# Designing an antibody Fv against a Serpentinicella thioredoxin-like protein

The target is a thioredoxin-like protein from Serpentinicella.

Target sequence: MNIKIFEVVCCKGGKLENILIRALEELQIKVDFEVINDIQSILNEGILSPPTLKINNKIYISGRLPSVEQVKEAILKAKEEI

Starting Fv, numbered sequentially along each chain, with H: and L: distinguishing its heavy and light residues from the target's: VH: EVQLQQSGPELVQPGASVKISCKTSGYNFKYSIIHWVKQSHGKSLEWIGGIAARNGDASYKQSFKDKATLTVDKSSSTAYMELNSLTSEDSAVYYCATVSSSYWGQGTLVTVSA VL: DILLTQSPAILSVSPGERVSFSCRASQSVDNYLHWFQQRINGSPRLLIEYATDSLSGIPSRFSGSGSGTDFTLTINSVESEDIADYYCQQEDEYPYTFGSGTKLEIK

Predicted complex (target, then binder):
Amino acid sequence: MNIKIFEVVCCKGGKLENILIRALEELQIKVDFEVINDIQSILNEGILSPPTLKINNKIYISGRLPSVEQVKEAILKAKEEI
Amino acid sequence: EVQLQQSGPELVQPGASVKISCKTSGYNFKYSIIHWVKQSHGKSLEWIGGIAARNGDASYKQSFKDKATLTVDKSSSTAYMELNSLTSEDSAVYYCATVSSSYWGQGTLVTVSA
Amino acid sequence: DILLTQSPAILSVSPGERVSFSCRASQSVDNYLHWFQQRINGSPRLLIEYATDSLSGIPSRFSGSGSGTDFTLTINSVESEDIADYYCQQEDEYPYTFGSGTKLEIK
């Protein structure tokens, strides 16, 4: 499972990263993820609407911060498609 | 099972430094963010800062920027906080916690004797 | 810095009573507010994350409500093991901040 999060970080910190960590802990899943917060890198990956959650090259969440439950559902859906 | 085990209590002289360890087990430390919290006598809680274990990037509350230094050692899954130039105002219990705040260390009592 | 004001400082109740803890933020924190319990000589324990979401293993008598600036933690039937200090904490912006706490006493 390949998880990438894309977010622009400023004075409010990395909210999507925090939400993802909480979701992974609640699911008790030990999986690596990448954090892409450089604007040029975000654009180079074709991401137009951060914050974005991408799992196995499929976008599950885009343009809004999710709840922990929404991230958990996305992870479980991606796990089932394997 | 996740555990955060902190180093033991410290009794130190004013002007000294202490380095508190926070060893994690059963946790994916490489991708964690470890926060540090001060609890002074009278039971107020104060966020000191946090450090991302993946790259060592730290953020600090402004009042702690010259007081505390956060580091990580990925090979031992351990986060550290060093407090410098200690005064009696630094006497407190210090906690480490995961970003989710679901897992907390047991606390480290620092006592700065006059 | 976002100030979190908890009131009252002390709640004294009988077993089985319903109690509510108030936390008010100096500016909107949306739902980025968490509630903690700390028993005497213990570490803080996360009860409620993101204003309303209970953690696994937390007794169902605990619930959280609110958003924006006004938040409530409720215990619908207090038990003797609930004697503790209760704190709110915001995660909306750095520096993260805690409320001053509310002490729950059982008569």

All structures and shifts in binding described here are computed predictions, and none has been measured.

## 1. Lysine in place of L:Glu49

For lysine at this framework position, the predicted binding verdict is strongly unfavorable. The original glutamate forms a salt bridge with target Arg22, although it also lies near the negative Glu26. The variant has no reliably modelled pose. Setting a positive charge against Arg22 probably costs more than any attraction to Glu26 returns. The starting design remains the current lead.

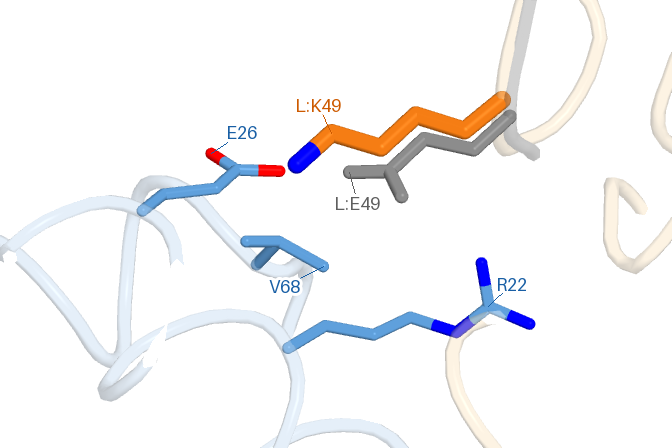
Lysine (orange) in place of L:Glu49 (gray), overlaid on the earlier design's pose, with target Arg22, Glu26 and Val68 in blue. Dashes in these pictures mark polar contacts in a single prediction; the description keeps to bonds found in a majority of the models.

## 2. Phenylalanine in place of L:Tyr32

This CDR-L1 change is predicted to be strongly affinity-enhancing. Tyrosine rests against target Lys15, while phenylalanine keeps that contact and also reaches Leu65. Removing the hydroxyl plausibly lets the ring settle against the leucine and the hydrocarbon stem of the lysine. The gain comes despite a lost backbone hydrogen bond between H:Val99 and target Arg22. This variant becomes the current lead.

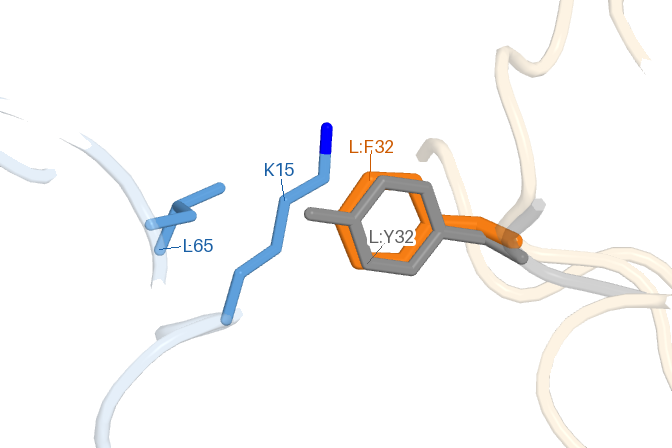
Phenylalanine in place of L:Tyr32, with target Lys15 and Leu65.

## 3. Glutamate in place of H:Ser102

Modelled engagement of the target wanes sharply with this CDR-H3 change. Serine only grazes target Glu25, and glutamate brings a negative charge close to that carboxylate. Repulsion is the likely cause, so even a marginal position can apparently do harm. Serine stays.

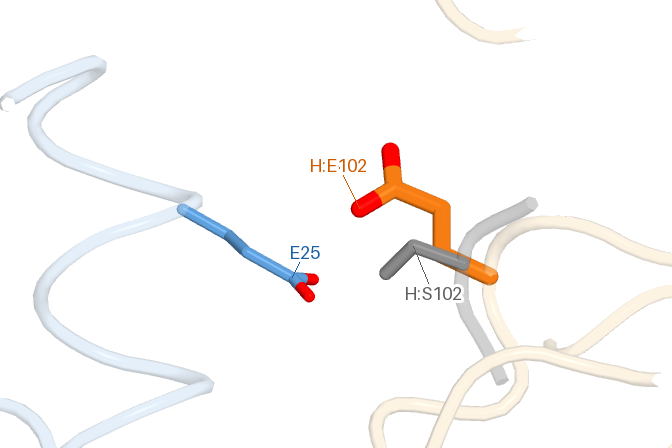
Glutamate in place of H:Ser102, with target Glu25.

## 4. Tryptophan in place of L:Tyr94

Tryptophan here seems to diminish predicted affinity. In the current lead, this CDR-L3 tyrosine lies against target Lys12, whereas tryptophan meets Cys11. The larger ring may fit this target loop less comfortably, though the exchange of contacts does not show why. The change is dropped.

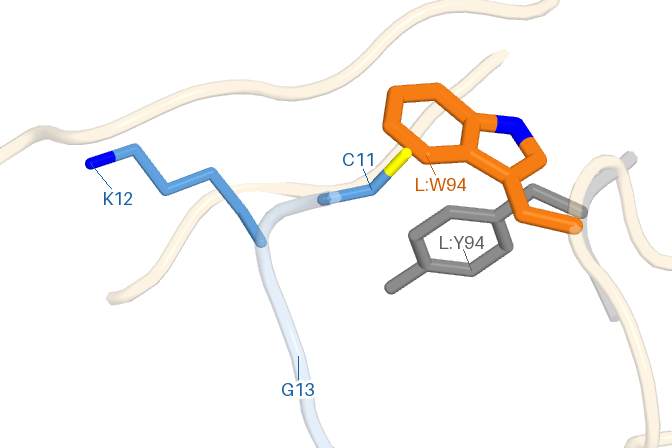
Tryptophan in place of L:Tyr94, with target Cys11, Lys12 and Gly13.

## 5. Aspartate in place of L:Phe32

Relative to the current lead, aspartate greatly weakens the computed association. An acid might in principle pair with target Lys15, but no dependable pose emerges. The ring that covers Lys15 and Leu65 is gone, and a short, charged side chain probably suits that nonpolar surface poorly. Phenylalanine is retained.

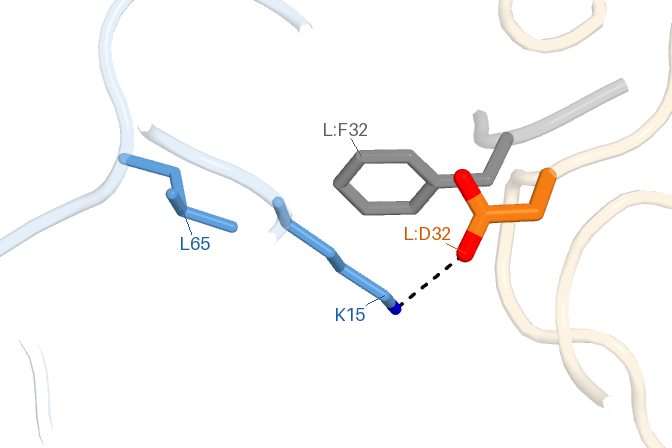
Aspartate in place of L:Phe32, with target Lys15 and Leu65.

## 6. Tryptophan in place of H:Tyr103

With this CDR-H3 change, the modelled complex appears about as stable as the current lead's. Tyrosine leans on target Glu25, while tryptophan only brushes it. This suggests that close packing here contributes little. The current lead keeps its tyrosine.

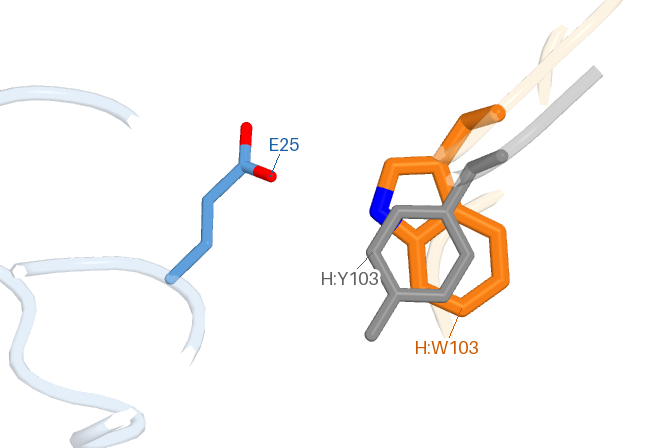
Tryptophan in place of H:Tyr103, with target Glu25.

## 7. Serine in place of L:Glu91

For serine at this CDR-L3 position, the computed binding verdict is strongly unfavorable. Glutamate hydrogen-bonds to Asn18 and forms a salt bridge with Arg22, a turn apart on the target helix. The variant cannot be placed on the target with confidence. Serine lacks the charge for the salt bridge and is probably too short to span these residues. Glutamate stays.

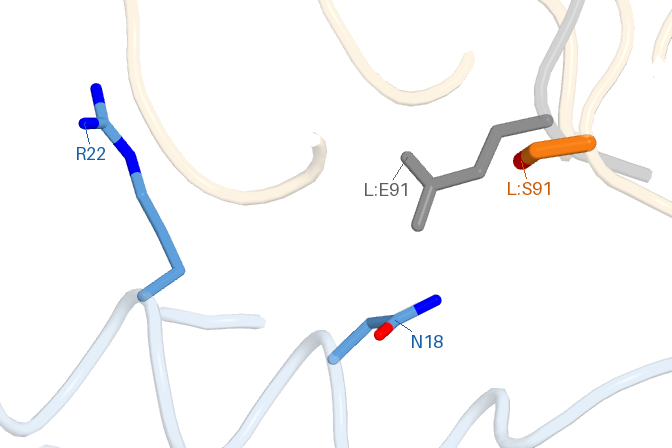
Serine in place of L:Glu91, with target Asn18 and Arg22.

## 8. Threonine in place of H:Val99

This CDR-H3 change is predicted to be affinity-reducing. Threonine touches target Asn18 and Ile21 just as valine does, but H:Ile33 loses its contact with target Glu17. Threonine resembles valine in shape, so the penalty may come from putting a hydroxyl beside the hydrophobic Ile21. Valine is kept.

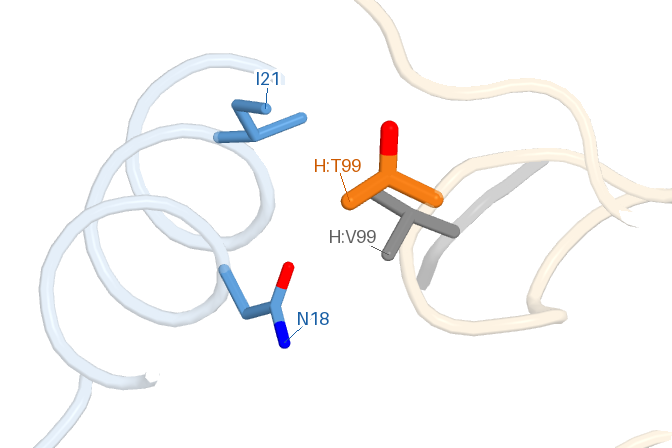
Threonine in place of H:Val99, with target Asn18 and Ile21.

## 9. Arginine in place of H:Tyr27

Predicted engagement of the target wanes in this CDR-H1 variant. Tyrosine lies against target Glu25 and hydrogen-bonds to it, while arginine keeps the packing and forms a salt bridge. Elsewhere, L:Glu93 gains contact with target Lys12, and the backbone hydrogen bond between H:Ser100 and target Arg22 disappears. The new charge pair may not repay the loss of the ring and that bond. The change is not kept.

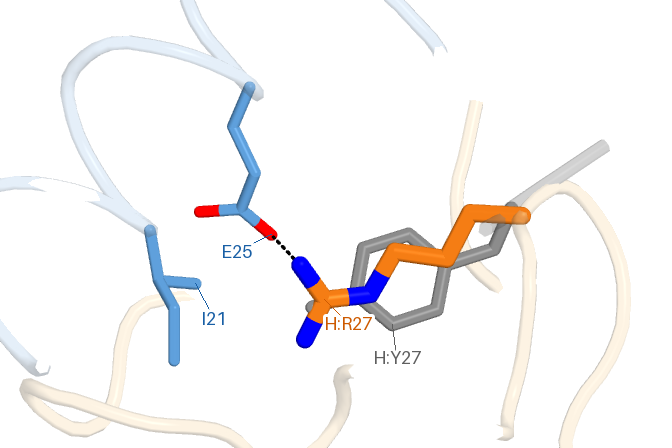
Arginine in place of H:Tyr27, with target Ile21 and Glu25.

## 10. Glutamine in place of L:Glu91

Glutamine seems to diminish the expected affinity. The hydrogen bond to target Asn18 and the salt bridge to Arg22 give way to glancing contacts with Lys15 and Asn18. Arg22 also loses its hydrogen bonds with L:His34 and L:Tyr50 and the backbone bond with H:Ser100, although L:Glu49 now presses against it.

Glutamine is nearly the size of glutamate, which suggests that the charge organizes the network around Arg22. Its length may explain why it fares less badly than serine. The current lead is unchanged.

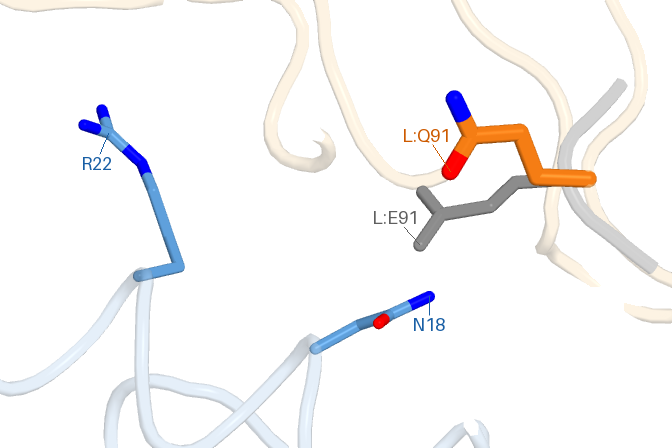
Glutamine in place of L:Glu91, with target Asn18 and Arg22.

## 11. Tryptophan in place of L:Phe32

Compared with the current lead, tryptophan greatly weakens the predicted association. Phenylalanine fits against target Lys15 and Leu65, but this variant yields no trustworthy bound arrangement. The indole may be too bulky. Together with the tyrosine and aspartate results, this points to a site that prefers a nonpolar ring of modest size. Phenylalanine stays.

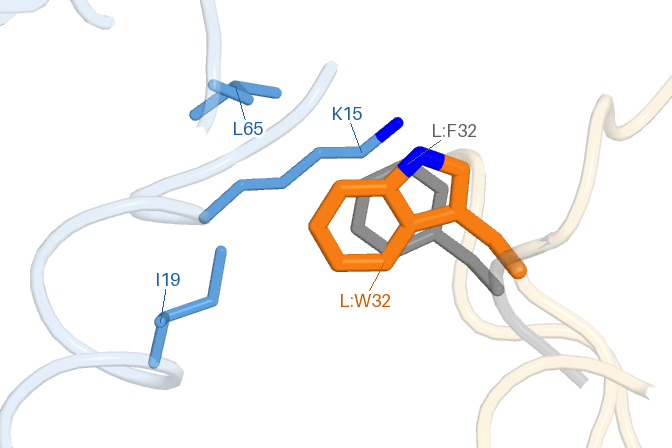
Tryptophan in place of L:Phe32, with target Lys15, Ile19 and Leu65.

## 12. Isoleucine in place of H:Val99

Carrying isoleucine, the modelled complex appears less stable than the current lead's. Contact with target Ile21 survives and that with Asn18 is lost, while H:Lys30 gains a salt bridge to target Asp32. The extra carbon may disturb how the loop sits on the helix. With threonine also disfavored, the position seems to need a side chain both small and nonpolar, and valine remains.

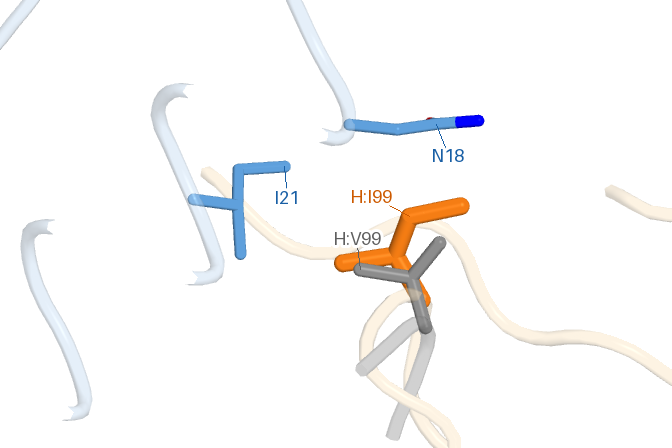
Isoleucine in place of H:Val99, with target Asn18 and Ile21.

## 13. Isoleucine in place of L:Tyr96

For this CDR-L3 change, the predicted binding verdict is unfavorable. Tyrosine hydrogen-bonds to target Asn18, whereas the shorter, nonpolar isoleucine makes no lasting contact. H:Ser59 now touches target Lys12 and L:Tyr94 hydrogen-bonds to the backbone of target Gly13, but these gains apparently do not compensate. Tyrosine is retained.

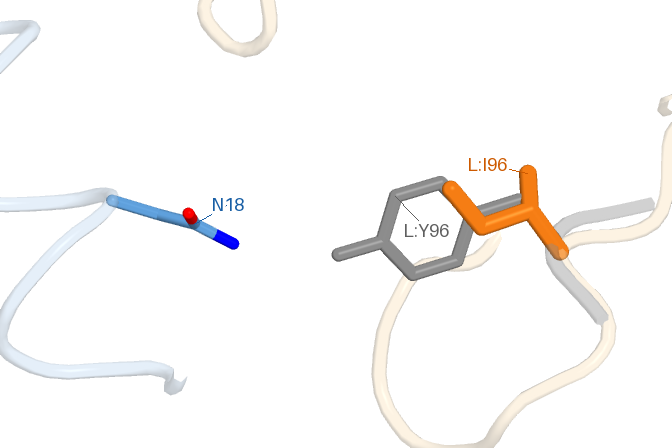
Isoleucine in place of L:Tyr96, with target Asn18.

## 14. Tyrosine in place of H:Ser100

This CDR-H3 change is computed to be strongly affinity-reducing. Serine nestles against target Arg22, shares a backbone hydrogen bond with it, and also hydrogen-bonds to Glu25. With tyrosine, no convincing pose is found, probably because a large ring cannot fit so close to the helix. Serine stays.

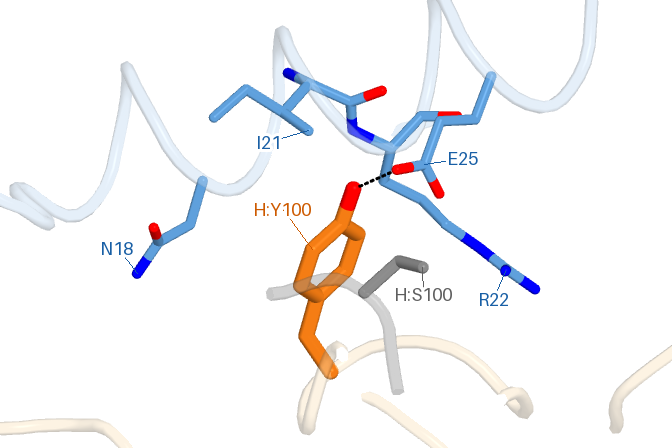
Tyrosine in place of H:Ser100, with target Asn18, Ile21, Arg22 and Glu25.

## 15. Glycine in place of H:Ser101

Relative to the current lead, glycine strengthens the predicted association. Neither residue at this CDR-H3 position holds a steady contact with the target, though L:Glu49 gains packing against target Arg22. The contacts do not fully explain the result. Glycine may let the backbone relax beside H:Ser100. The change is carried forward.

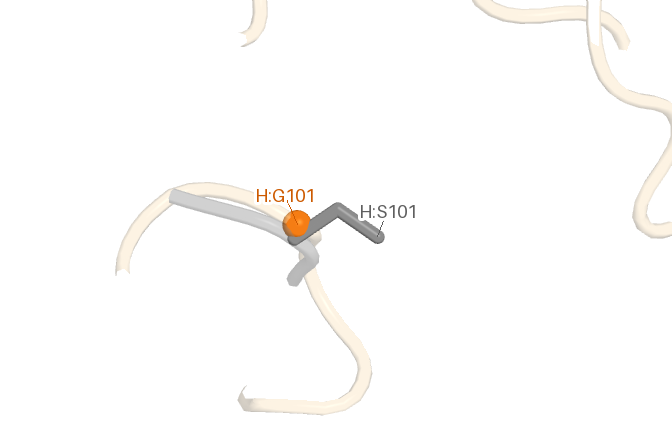
Glycine in place of H:Ser101, with no target residue near enough to be drawn.

## The resulting design and what the target wants

The best design overall carries phenylalanine in place of L:Tyr32 and glycine in place of H:Ser101. It is predicted to bind far better than the start, with moderate confidence in the modelled interface.

Final sequence: VH: EVQLQQSGPELVQPGASVKISCKTSGYNFKYSIIHWVKQSHGKSLEWIGGIAARNGDASYKQSFKDKATLTVDKSSSTAYMELNSLTSEDSAVYYCATVSGSYWGQGTLVTVSA VL: DILLTQSPAILSVSPGERVSFSCRASQSVDNFLHWFQQRINGSPRLLIEYATDSLSGIPSRFSGSGSGTDFTLTINSVESEDIADYYCQQEDEYPYTFGSGTKLEIK

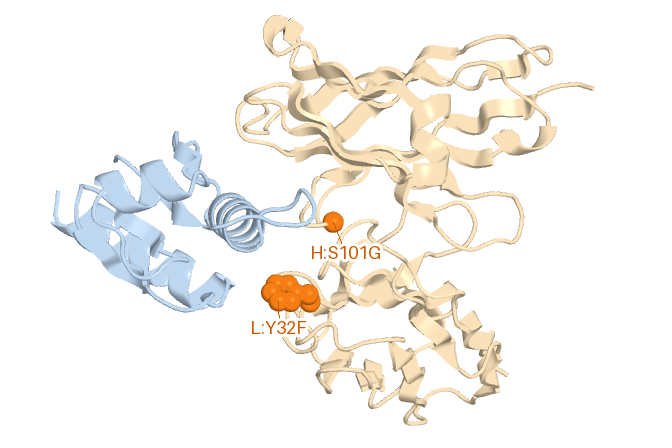
The whole final complex, with the target in pale blue, the binder in pale orange and the side chains that differ from the start as orange spheres.

The predictions favor a binder built around the target helix bearing Asn18, Ile21, Arg22 and Glu25. Arg22 is best met by acids at L:49 and L:91, supported by hydrogen bonds from L:His34 and L:Tyr50. Asn18 favors polar partners that can reach it, namely L:Glu91 and L:Tyr96.

Close to this helix, the preferred CDR-H3 is compact, with nonpolar valine at H:99, hydrogen-bonding serine at H:100 and glycine at H:101. Phenylalanine at L:32 best suits target Lys15 and Leu65, and tyrosine is preferred to the alternatives tried at H:27 and L:94.

The predictions argue against reversing or removing the negative charges around Arg22, adding an acid beside Glu25, and putting extra bulk or polarity at L:32 or H:99. They also disfavor a large ring at H:100. A new salt bridge alone does not ensure better predicted binding.